# Designing a minibinder against a Bdellovibrionales ferredoxin domain

The target is a (2Fe-2S) ferredoxin domain-containing protein from Bdellovibrionales.

Target sequence: MKKEENPWSKGIVLVCTKCHKSISSKSLHEEGNAGENLKTFLKKSFKESGDLSKIRIVTSSCLDVCIDELQALSYASVDGKTETFTVHPEADREELMQMLRQKIKG

Starting binder: GMDEEYDEVIEAIASQFDSERLRRKFREAARETAEDFAEDDDDNPNSLAAFEFLMKALFEVIANQ

Predicted complex (target, then binder):
């Protein structure tokens, strides 16, 4: 395969799969891992808007990001900056999308 | 193939941690992320450069905790 530039022009989102252990099942409506479900939602949303050339969503295990009742994510921009933040993995999906869309504007 | 190249990237980046504990954390997270990256290839090509960027991002996340 040829040497390629990074296929996403703005950055990546890393979604922690271990936060699920710290989230009450009463606050979750979807079956399965909350982080994996959030990745699926984000990928689908960015695919529908044609933004997968800008941003890639992946899951990872991240043992030091234990946040009570919240889902941790990190955004890593192509210019080398990282930002870690927390959201509710189901209730905060629209606010999360708004923030991520601002990060990939340009 | 690609598994060998991915492992080389993972080890090169893991070696930058001074702690064996952090190297183990990174390796575990990197292998799980690599599996997700490989499964999720239907929209963009999975290149070594893309994987290297991803591993460097993971390094920064772990290093800044």
């Amino acid at each position: 395969m040829k040497k390629e530039e990074n296929p996403w022009s703005k950055g990546i989102v890393l979604v922690c799969t271990k936060c699920h252990k710290s989230i009450s099942s009463k606050s979750l409506h979807e079956e399965g891992n909350a982080g994996e479900n959030l990745k699926t939602f984000l990928k689908k949303s960015f695919k529908e808007s044609g933004d997968l050339s800008k941003i890639r969503i992946v899951t990872s295990s991240c043992l030091d990001v234990c946040i009570d009742e919240l889902q941790a994510l990190s955004y890593a921009s192509v210019d080398g900056k990282t930002e870690t933040f927390t959201v509710h993995p189901e209730a905060d999906r629209e606010e999360l999308m708004q923030m991520l869309r601002q990060k990939i504007k340009g | 193939g690609m598994d060998e190249e991915y492992d080389e990237v993972i080890e090169a980046i893991a070696s930058q941690f001074d702690s064996e504990r952090l190297r183990r954390k990174f390796r575990e997270a990197a292998r799980e992320t690599a599996e997700d990256f490989a499964e999720d290839d239907d929209d963009n090509p999975n290149s070594l450069a893309a994987f290297e960027f991803l591993m460097k991002a993971l390094f920064e996340v772990i290093a800044n905790q």

Every structure and outcome here is a computed prediction, untested by experiment.

## The binder's loop and its flanking helices

Q: Binder loop residue D43 forms a salt bridge with target K43 and rests against target L52. What does D43->Q do?

A: The prediction hardly moves, so the starting design remains the parent, the design each step builds on. Glutamine keeps the L52 contact and hydrogen-bonds with target I55, R56 and I57, perhaps just offsetting the lost salt bridge.

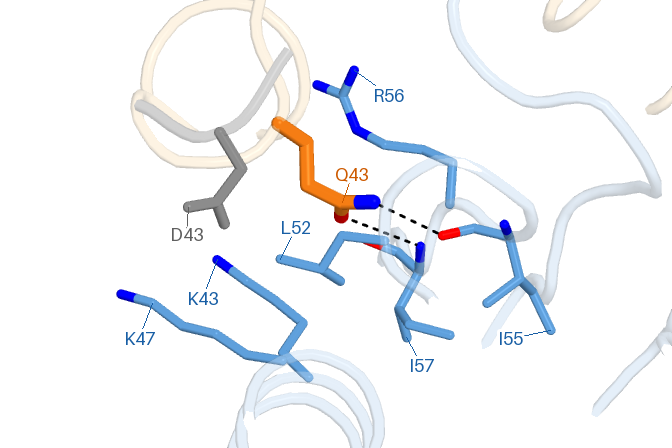
D43->Q, with the old side chain gray, the new one orange and target residues, including K43, L52 and R56, blue. Dashes in these pictures mark polar contacts in a single prediction; only those that persist from model to model count as bonds in the text.

Q: On binder helix 2, K25 pairs with target D64. How does K25->N fare?

A: It comes out level, and the parent stays. Asparagine only grazes target C62, suggesting that the salt bridge contributes little.

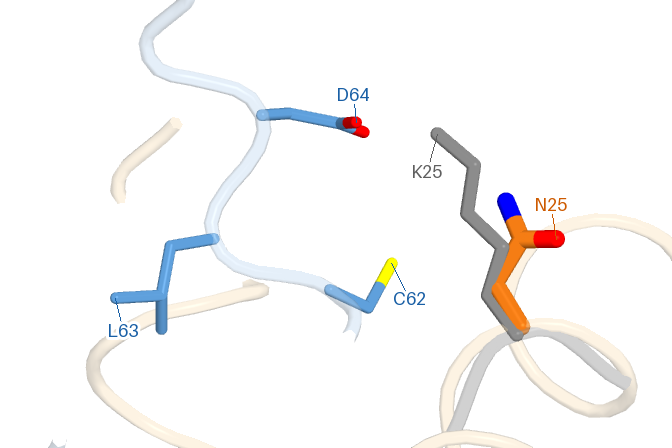
K25->N beside target C62, L63 and D64.

Q: V61, on binder helix 3, sits against target L14 and S74. What follows from V61->H?

A: A predicted loss follows, and valine is kept. Histidine leaves both partners for target L63, while binder T33 and D43 also lose contacts. A larger, polar ring probably fits poorly here and shifts the binder.

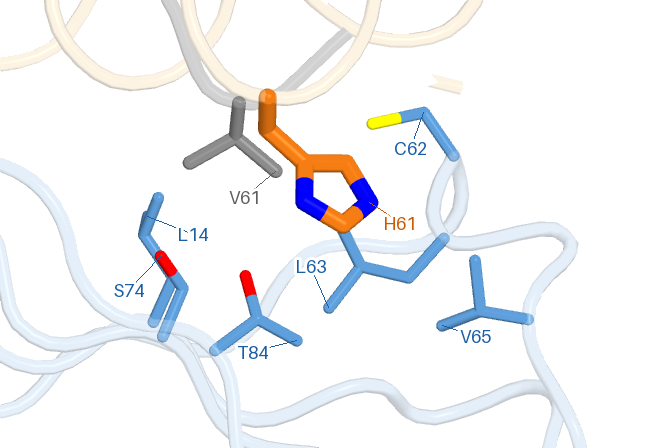
V61->H among target L14, L63 and S74.

Q: Binder loop residue D41 has no lasting contact with the target. Does D41->P matter?

A: Not appreciably, and it is set aside. Proline finds no partner either. Binder D40 and D43 each lose a salt bridge, apparently at little cost.

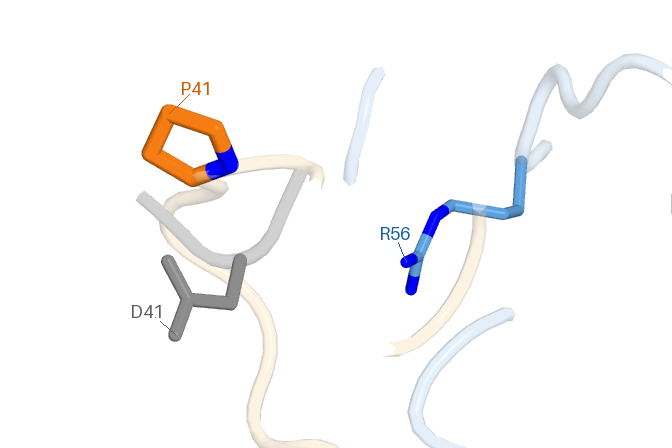
D41->P with target R56.

Q: Near the end of binder helix 3, N64 brushes target T82. What about N64->H?

A: The result is a tie, leaving the parent in place. Histidine makes no stable contact, so this position seems peripheral.

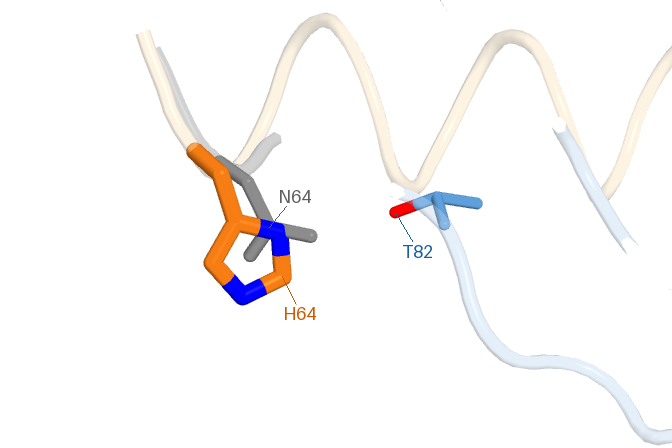
N64->H with target T82.

## The faces of the two helices

Q: T33, on binder helix 2, touches target V58 and hydrogen-bonds to target S60 and the backbone of T59. What happens with T33->Y?

A: The predicted loss is large, and threonine stays. The binder can no longer be placed reliably, so there are no new contacts to interpret. A bulky ring probably cannot fit where threonine holds its hydroxyl close to the target strand.

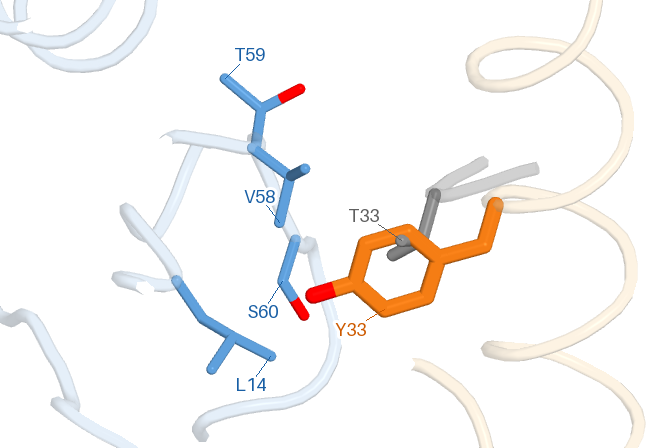
T33->Y with target V58, T59 and S60.

Q: Its binder neighbour E32 leans on target S61 and hydrogen-bonds to it. Where does E32->S lead?

A: To no real change, and glutamate remains. The shorter serine only skims target S60 and S61, which suggests that a long side chain is optional.

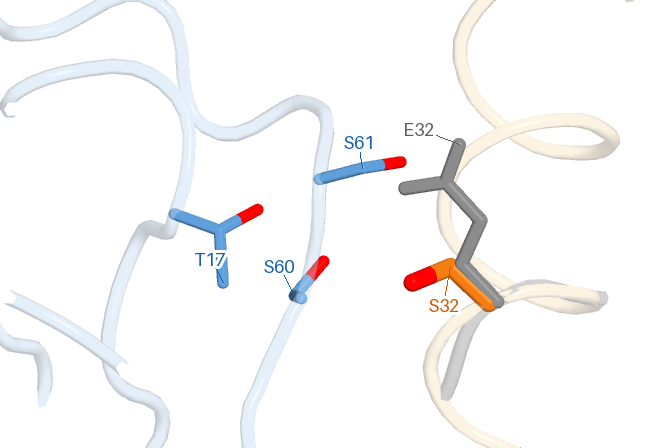
E32->S near target T17, S60 and S61.

Q: A49, on binder helix 3, lies just within reach of target E4. What does A49->K bring?

A: Neither gain nor loss is predicted, so alanine stays. Despite the opposite charges, lysine meets E4 only faintly and forms no salt bridge.

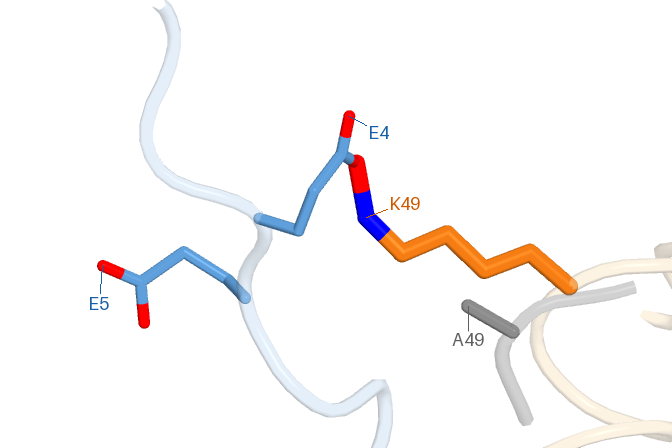
A49->K near target E4 and E5.

Q: Farther along that helix, binder E60 grazes target T82. How does E60->D compare?

A: It matches the parent and is not adopted. Aspartate keeps the charge and lightly touches target G80 and T82, so little seems to depend on its length.

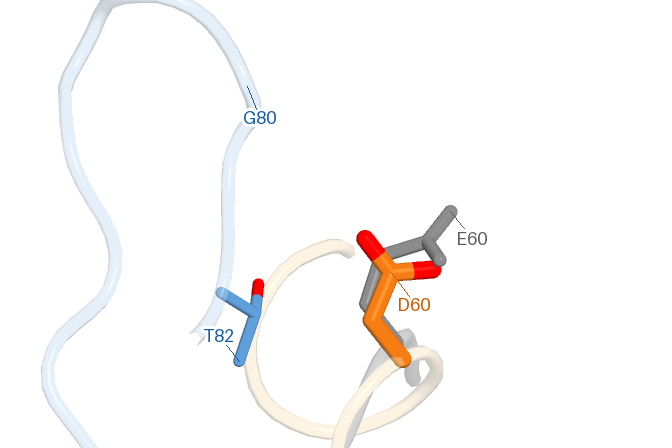
E60->D near target G80 and T82.

Q: Back at binder E32, the partner of target S61, what is the effect of E32->Q?

A: The step is neutral, and the parent stands. Glutamine hydrogen-bonds to target T17 and the backbone of S60 and S61, while binder D43 loses its salt bridge. A richer set of bonds need not mean a better prediction.

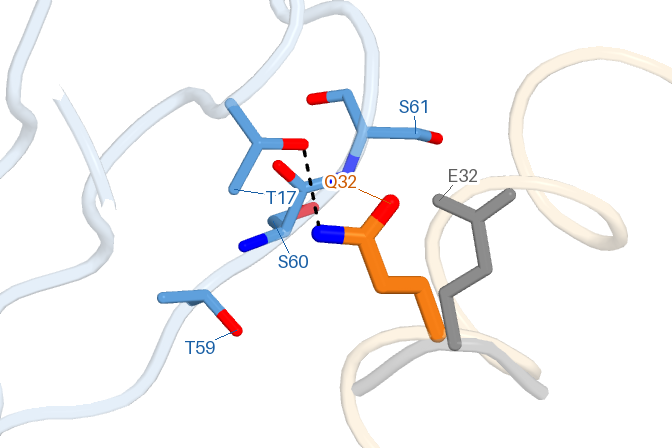
E32->Q with target T17, S60 and S61.

Q: Binder K25 still has its salt bridge to target D64. What if K25->L puts a hydrophobic side chain there?

A: Little changes, and lysine is retained. Leucine makes only glancing contact with target C62, apparently finding no pocket to fill.

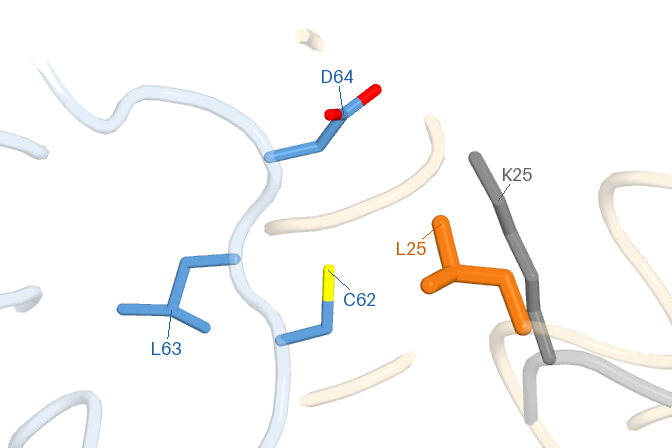
K25->L beside target C62, L63 and D64.

Q: A57, in the middle of binder helix 3, lies against target I12. What comes of A57->L?

A: This is a predicted gain, and the design becomes the new parent. Leucine keeps I12 and reaches target A76, probably filling hydrophobic space that alanine leaves open. Contacts also shift around the binder's loop: P45 meets target P7, while F37 loses its contact with target W8.

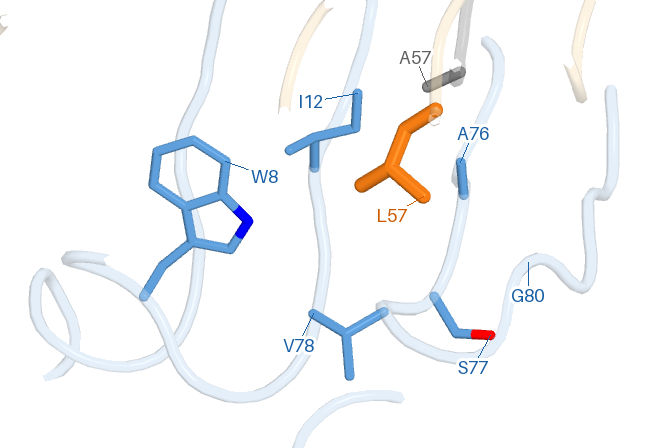
A57->L among target W8, I12 and A76.

## The edges of the interface and the loop

Q: In this parent, the binder's terminal Q65 hydrogen-bonds to the backbone of target L63. How does Q65->F turn out?

A: The substitution gives a predicted loss and is dropped. Phenylalanine lies against target L63, D64, V65 and T84, but its ring cannot supply that hydrogen bond. The added packing may not repay the missing bond.

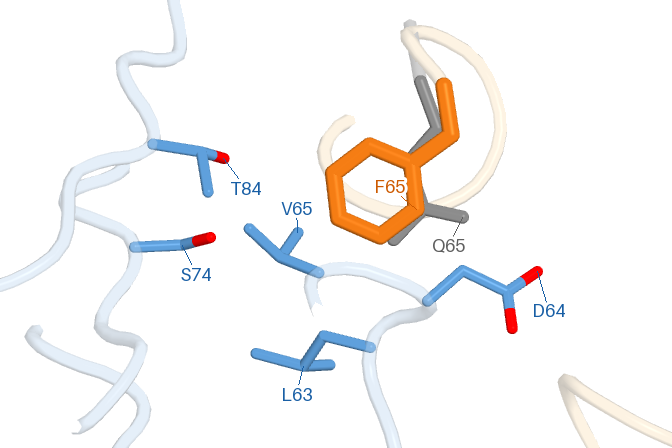
Q65->F with target L63, D64, V65 and T84.

Q: Binder loop residue S47 has no consistent target partner. Does S47->T make a difference?

A: Essentially none, so serine stays. Threonine is equally unengaged, which probably explains why its extra methyl group goes unnoticed.

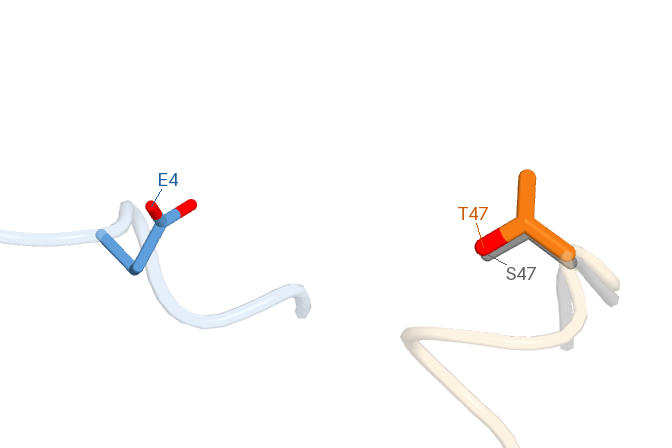
S47->T with target E4.

Q: Binder K25 now rests on target D64 as well as pairing with its charge. What does K25->Q do?

A: The prediction holds steady, and the parent is kept. Glutamine just brushes target C62 and D64, so the salt bridge again looks dispensable.

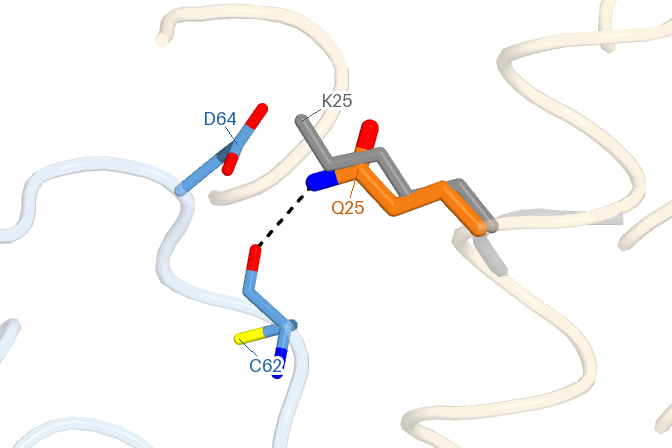
K25->Q beside target C62 and D64.

Q: With L57 in the binder, loop residue D43 touches target K47 and L52, forming a salt bridge with K47. What does D43->Q do in this setting?

A: It yields a large predicted gain and is carried forward. Glutamine nestles against target K43, L52, R56 and I57. It hydrogen-bonds to the I57 backbone, and its own backbone bonds to R56. Binder F37 regains target W8, and the backbone of binder N44 bonds to W8 too.

The same substitution is neutral in the starting design, so its benefit depends on L57. Leucine may position the binder so that the loop settles better, though glutamine's own contacts are similar in both cases and do not fully explain the difference.

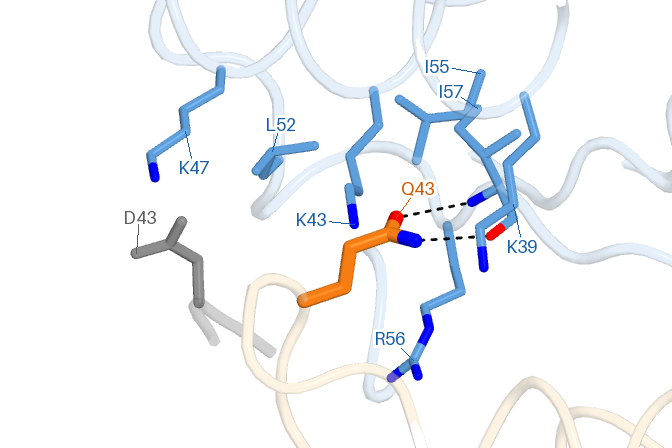
D43->Q among target K43, K47, L52, R56 and I57.

## The whole interface

The best design combines A57->L and D43->Q, a large predicted gain over the start, and its interface is modelled with confidence.

Final binder: GMDEEYDEVIEAIASQFDSERLRRKFREAARETAEDFAEDDDQNPNSLAAFEFLMKLLFEVIANQ

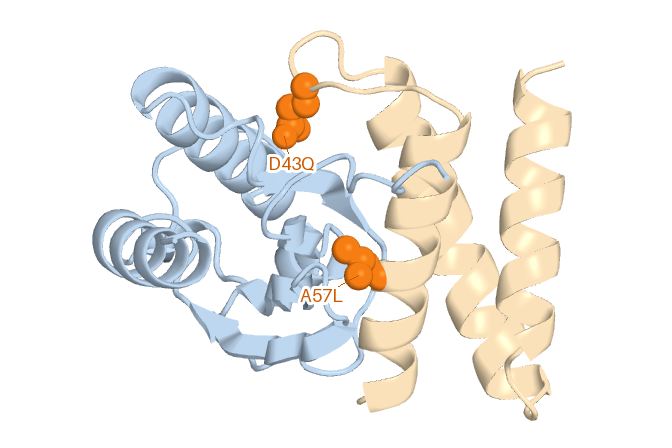
The final complex, with the target pale blue, the binder pale orange and the substituted side chains Q43 and L57 as orange spheres.

The predictions favor a hydrophobic face on binder helix 3, where A50, F53, L54, L57, L58 and V61 cover a target patch that includes P7, W8, I12 and L14. Leucine does better than alanine at 57, and valine better than histidine at 61. The other positions on this face are untested.

Along the target strand from R56 to S60, they favor side chains that can hydrogen-bond to its backbone: a small threonine at binder position 33 and, once L57 is present, glutamine at 43. Binder D36, D40 and D42 complement target K39 and K43, although no step tests them directly.

Binder positions 25, 32, 41, 47, 49, 60 and 64 tolerate the substitutions tried without benefiting. What the predictions disfavor is a bulky ring in place of binder T33, V61 or Q65, above all at T33.